# Tuning a nanobody against a putative nickel-responsive regulator

The target is a putative nickel-responsive regulator from Methanosarcinales.

Target sequence: MTNELARIGITLPNDLLAHFDEAIINNGHASRSDAIRDALRRYIQYHEWMNDVKGERIGIFEIVYNPVKKGLPAIIEKIIFESNEILLSSMRVHITSDYYMRILVLRGDGEHLVKLAEQLTAQKGVIHVKINTVNFCE

Starting nanobody, numbered sequentially along the chain: EVQLVESGGGLVQPGGSLTLSCAASGFTVSDYDMAWYRQAPGKKRELVAAIIDEGIIPYMDSVKGRFTISRDNAKNSVYLQMNSLRAEDTAVYYCARGPPGSLKFDSWGQGTLVTVSS

Co-folded model of the target and the binder:
Amino acid sequence: MTNELARIGITLPNDLLAHFDEAIINNGHASRSDAIRDALRRYIQYHEWMNDVKGERIGIFEIVYNPVKKGLPAIIEKIIFESNEILLSSMRVHITSDYYMRILVLRGDGEHLVKLAEQLTAQKGVIHVKINTVNFCE
Amino acid sequence: EVQLVESGGGLVQPGGSLTLSCAASGFTVSDYDMAWYRQAPGKKRELVAAIIDEGIIPYMDSVKGRFTISRDNAKNSVYLQMNSLRAEDTAVYYCARGPPGSLKFDSWGQGTLVTVSS
């Protein structure tokens, strides 16, 4: 197939679009279409990277959750303990009374890292899970 | 010298109760993450319950609602109250200590045997 362009229509909240237009100007994009293509490429790259999990990796996890959700802090710690064999280091940060953060450094098979990330993301009350992986060996 | 001494194990019938004790010396229990682990014959050591920094208390699913971990700072001790015991709870139970927030336990007791059989 060729490099033909497709047209799509989207609807956005007005304030999101206004902030996006400001970011376009500040980042020197030539158009909304240019900025949207860049954003879509980053989204695709992230999810393709998460699905390509061959080999041992270093994973750095940032988990933000609301500790007021009853039982959630203990559930988060239990899930992390279940992967203790691959855990190198961890840190707990109480950002506010409404936001706790866990930072984890893990070394393990990429499939295990993705499975852990999915399990944490699935917990009701988890606000954010960010994962960066490094293939330090090759 | 850091020491953890477990006691309170023994033989008990299914449905029964036991209280395990962990007497700590050489450190203050409130300054560390404290946990109970268990190891059944032929199996890996597994977490039972922990008191994590800031009072977060995770339990493994099979013991939640039946077991309660607690801490007595005045006696520098950690306890595991075990109720509604089942044959599958038969194991050597270990008390462990680790730096707060690290989830790495660096000191362990010798263990106390709990046997649940009719």

All structures and binding outcomes here are predicted by computer, not measured in a lab.

## Round 1: S102D/L103W

The predicted affinity conferred by S102D/L103W trails that of the starting nanobody, our first reference. The swaps put a negative charge and a bulky aromatic ring side by side in the binder's CDR3 loop. Neither design can be placed reliably on the target, so contacts cannot explain the drop. The reference stays.

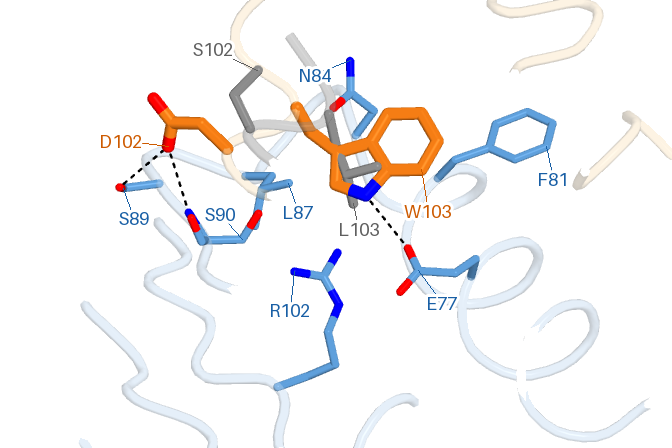
The S102D/L103W swaps, with old side chains in gray, new ones in orange, and target residues E77, F81, N84, L87, S89, S90 and R102 in blue. Each close-up shows one of several predicted models, with close polar atoms joined by dashes; the text counts only contacts that most of the models share.

## Round 2: D53R/K104W

Next to the reference, the D53R/K104W variant is predicted to bind worse. One swap reverses a charge in CDR2, and the other trades a CDR3 lysine for a large aromatic. With the binding geometry still uncertain, neither can be singled out, and both are dropped.

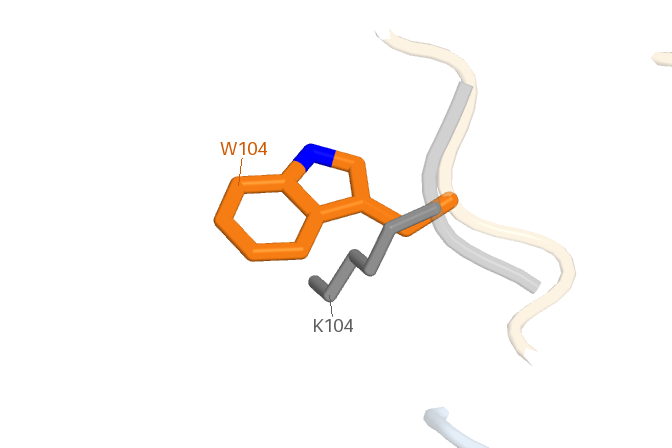
The K104W swap, with the old binder laid onto the new pose and no target residue near enough to draw.

## Round 3: L103F

The L103F variant's modelled affinity sinks below that of the reference. This CDR3 position stays hydrophobic but exchanges a branched side chain for a larger, flat ring. Both aromatics tried here appear in weaker designs, which may reflect a size limit, though there is no trustworthy structure to check. Leucine stays.

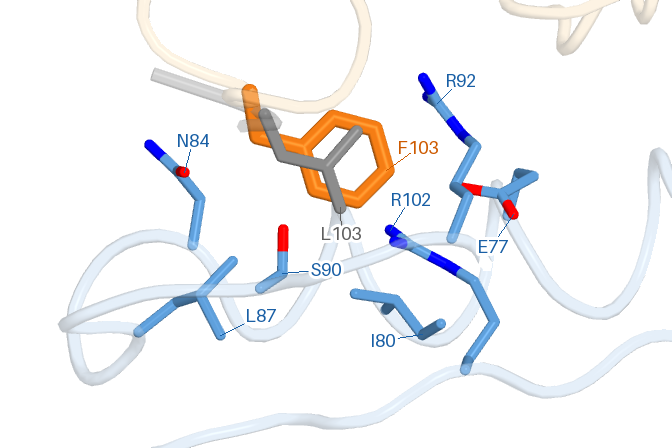
The L103F swap with target residues E77, I80, N84, L87, S90, R92 and R102.

## Round 4: P58A

The swap is P58A, and in the prediction it underperforms the reference. Alanine frees the CDR2 backbone from proline's constraint but offers less nonpolar surface. The complex is again too uncertain to show which matters, and the swap is set aside.

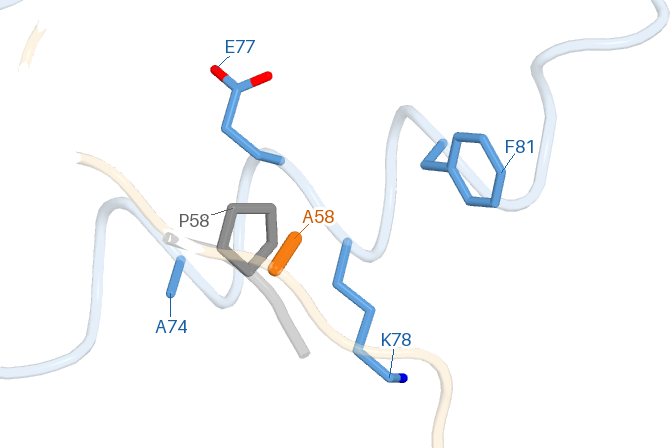
The P58A swap with target residues A74, E77, K78 and F81.

## Round 5: K104V

If the binder takes on K104V, its engagement with the target is expected to improve. The nanobody now settles into a well-defined position, with V104 in CDR3 resting against target residues L87, L88 and S89, where a loop runs into a strand.

A compact hydrophobic side chain plausibly suits those two leucines better than a long, charged lysine does. The K104V design becomes the reference.

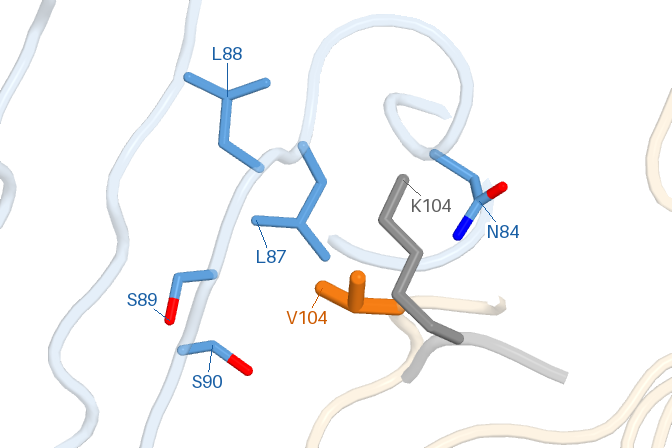
The K104V swap with target residues N84, L87, L88, S89 and S90.

## Round 6: Y59H/S102G

Once Y59H/S102G is in the sequence, computed affinity is far lower. In the reference, the backbone of binder Y59 in CDR2 hydrogen-bonds to target K78, and that of binder S102 in CDR3 to target S90. The variant has no reliable placement.

Histidine and glycine could in principle make the same backbone bonds, so these contacts do not explain the loss. Glycine may loosen the loop, but its effect cannot be separated from histidine's. Neither is kept.

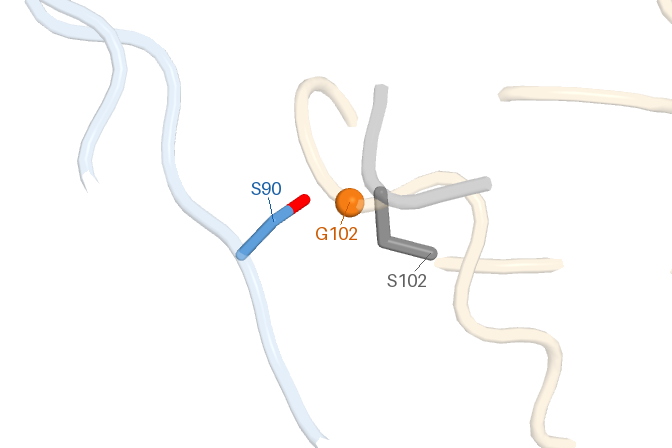
The S102G swap with target residue S90.

## Round 7: D33Y/P58L

The predicted affinity conferred by D33Y/P58L exceeds that of the reference. In CDR1, D33 has no steady partner, whereas Y33 hydrogen-bonds to target R92. In CDR2, P58 touches only target F81, while L58 lies across E77, K78 and F81 on the target's helix. Leucine can meet both the aromatic ring and the nonpolar stems of the charged residues.

Elsewhere, binder G101 gains a backbone-to-backbone hydrogen bond with target R92. Binder S102 now nestles against target S90 and bonds to that residue's backbone, giving up the bond from its own. Binder I56 loses touch with target E77, and binder Y59 with target K78.

Either swap could account for the gain, and both join K104V in the reference.

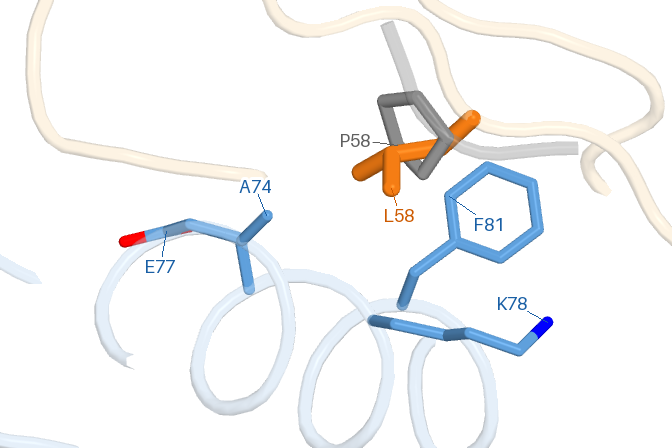
The P58L swap with target residues A74, E77, K78 and F81.

## Round 8: L103V

Next to the reference, the L103V variant is predicted to bind far worse. Binder L103 sits against I80 and F81 on the target's helix, and its backbone hydrogen-bonds to target N84. With valine, the placement becomes uncertain.

Valine is shorter and branches nearer the backbone, so it may fail to reach this hydrophobic patch. Since phenylalanine also fares worse in round 3, the site seems to select for leucine's shape. L103 stays.

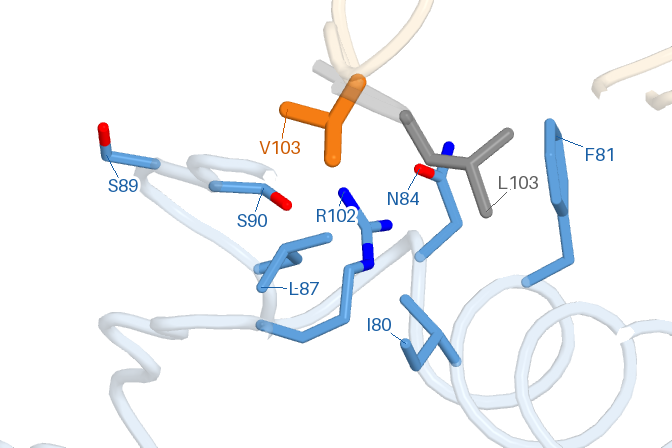
The L103V swap with target residues I80, F81, N84, L87, S89, S90 and R102.

## Round 9: D53E/G101W

The D53E/G101W variant's modelled affinity sinks far below that of the reference. Binder D53 forms a salt bridge with target R92, while the backbone of binder G101 hydrogen-bonds to target R102 and to the backbone of R92. After the swaps, no dependable complex emerges.

Glutamate keeps the charge but may overshoot its partner, and tryptophan may crowd CDR3 against the target's strands. Either could be responsible, and the pair is discarded.

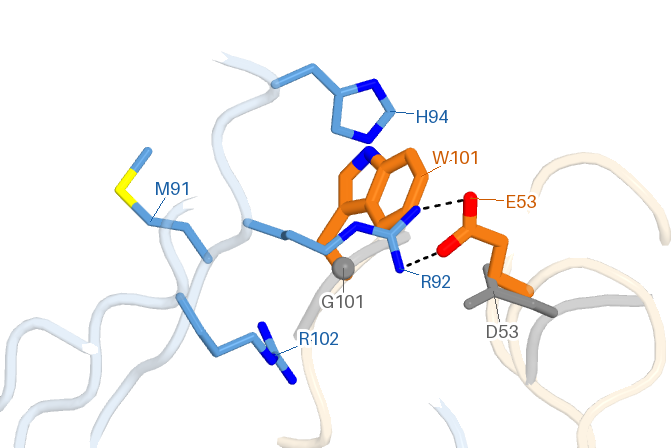
The D53E/G101W swaps with target residues M91, R92, H94 and R102.

## Round 10: Y33T/L58I

The swaps are Y33T/L58I, and together they underperform the reference by a wide predicted margin. Binder Y33 bonds to target R92 and binder L58 covers target E77, K78 and F81, but their replacements cannot be located with confidence.

Threonine is probably too short to reach the arginine, and isoleucine's earlier branch may fit the helix less well. The two effects are entangled, and the reference stands.

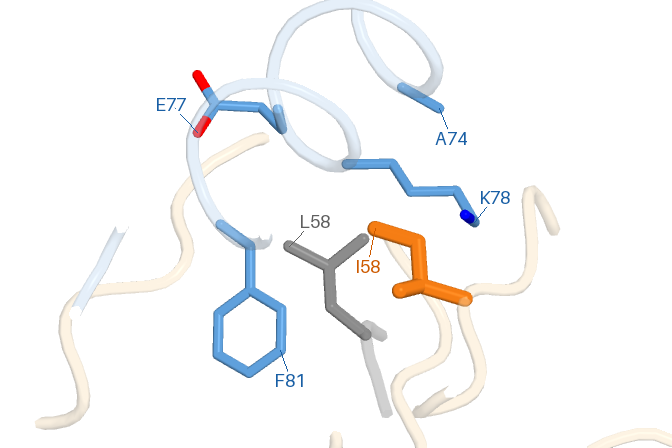
The L58I swap with target residues A74, E77, K78 and F81.

## Round 11: G101L

If the binder takes on G101L, its engagement with the target is expected to weaken. L101 keeps glycine's backbone bonds to target R92 and R102 and even adds packing against R92. However, binder Y33 loses its bond to R92, and binder S102 no longer rests on target S90.

The added bulk seems to disturb its neighbours more than the new contact repays. Glycine stays.

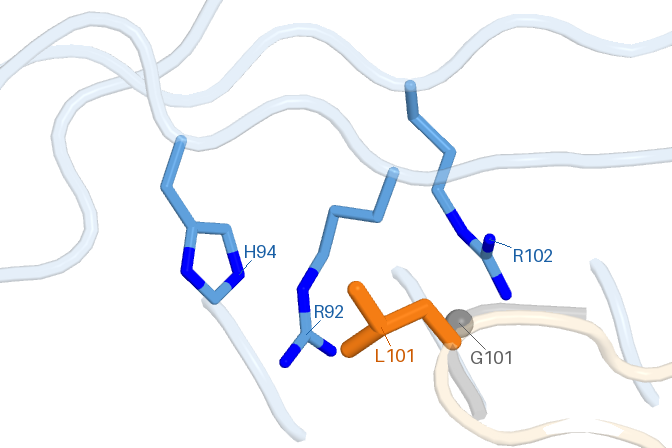
The G101L swap with target residues R92, H94 and R102.

## Round 12: I52T

Once I52T is in the sequence, computed affinity is far higher. Both isoleucine and threonine at this CDR2 position lie against target E77, so the contact changes are elsewhere. Binder Y33 now touches and hydrogen-bonds to E77, and binder I56 regains its contact with that glutamate. A smaller, polar threonine may make room for these neighbours and be a better companion for a charged group.

Binder Y37 loses a hydrogen bond to target N84. Binder D61 loses a salt bridge to target K78 but also escapes the like charge of target E82. I52T is carried into the reference.

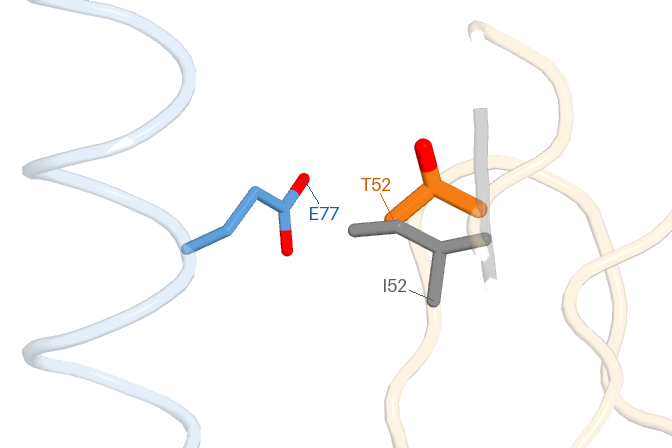
The I52T swap with target residue E77.

## Round 13: Y33D/V104K

The predicted affinity conferred by Y33D/V104K, which restores two starting residues, trails far behind that of the reference. D33 keeps none of tyrosine's contacts with target E77 and R92, and binder T52 also parts from E77. K104 still touches target L87 and L88 and adds a bond to the L87 backbone, but it loses S89.

Aspartate may be both too short and repelled by E77. Round 5 suggests that lysine has a cost too, so the loss may be shared. Y33 and V104 stay.

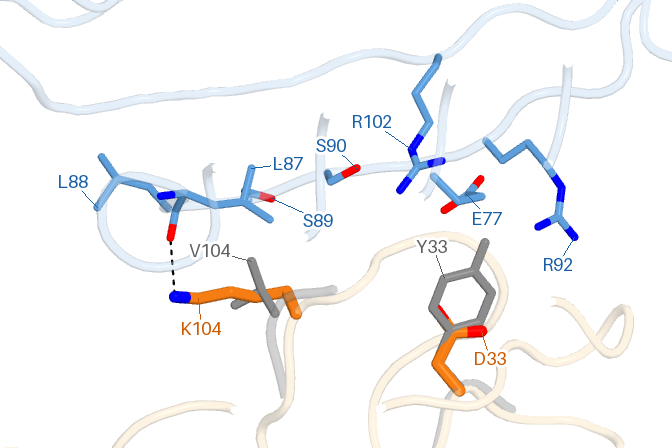
The Y33D/V104K swaps with target residues E77, L87, L88, S89, S90, R92 and R102.

## Round 14: L58Q

Next to the reference, the L58Q variant is predicted to bind worse. Glutamine touches the same target residues, E77, K78 and F81, and adds a hydrogen bond to the backbone of target A74. That bond probably does not repay the cost of pulling a polar amide out of water and placing it beside F81. Leucine is retained.

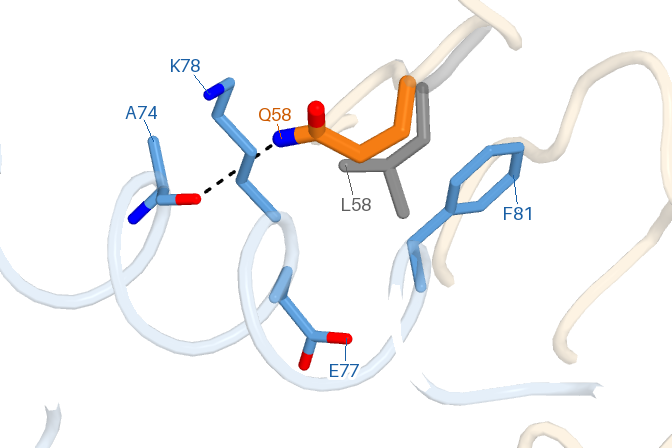
The L58Q swap with target residues A74, E77, K78 and F81.

## Round 15: V104I

The V104I variant's modelled affinity stays about level with that of the reference. Like valine, isoleucine rests on target L87, L88 and S89, although binder A50 loses its contact with target F81. The extra carbon seems to be tolerated without benefit, so the reference keeps valine.

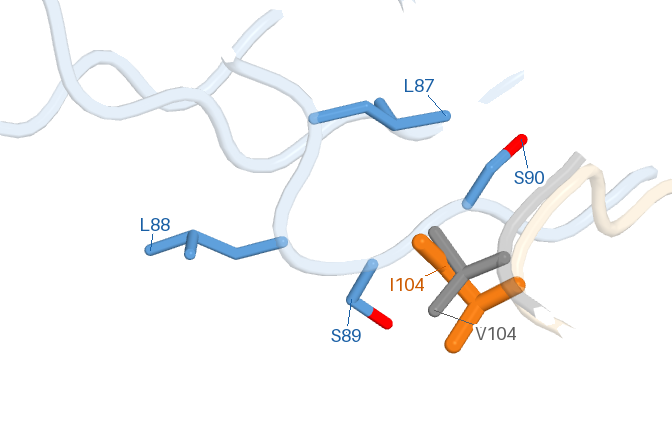
The V104I swap with target residues L87, L88, S89 and S90.

## What this target wants from a binder

The best design is the one from round 12, carrying D33Y/I52T/P58L/K104V. It is predicted to bind far better than the start, with a confidently modelled interface.

Final sequence: EVQLVESGGGLVQPGGSLTLSCAASGFTVSDYYMAWYRQAPGKKRELVAAITDEGIILYMDSVKGRFTISRDNAKNSVYLQMNSLRAEDTAVYYCARGPPGSLVFDSWGQGTLVTVSS

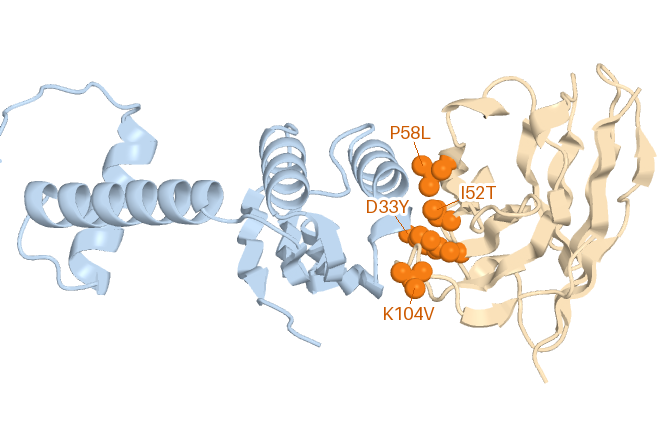
The final complex, with the target in pale blue, the binder in pale orange and the side chains changed by D33Y/I52T/P58L/K104V as orange spheres.

The predictions favor aliphatic side chains of the proper shape on the target's hydrophobic patches. Binder L58 and L103 cover the helix around target F81, while valine or isoleucine at binder position 104 suits target L87 and L88. The binder's framework adds contacts that no swap tests: L47 meets target F81 and N84, and K44 forms a salt bridge with target E85.

Around the target's charged residues, the predictions favor polar partners. Binder Y33 spans target E77 and R92, a small threonine at binder position 52 sits beside E77, and binder D53 pairs with R92. Glycine at binder position 101 offers its backbone to target S90 and R102 without adding bulk.

They disfavor valine or phenylalanine at binder position 103, bulk at 101, alanine or glutamine at 58, and lysine at 104. Shortening Y33 or replacing D53, Y59 or S102 also looks risky, though those swaps come only in pairs. An extra contact is not reason enough to keep a swap, since G101L and L58Q each add one and still lower predicted affinity.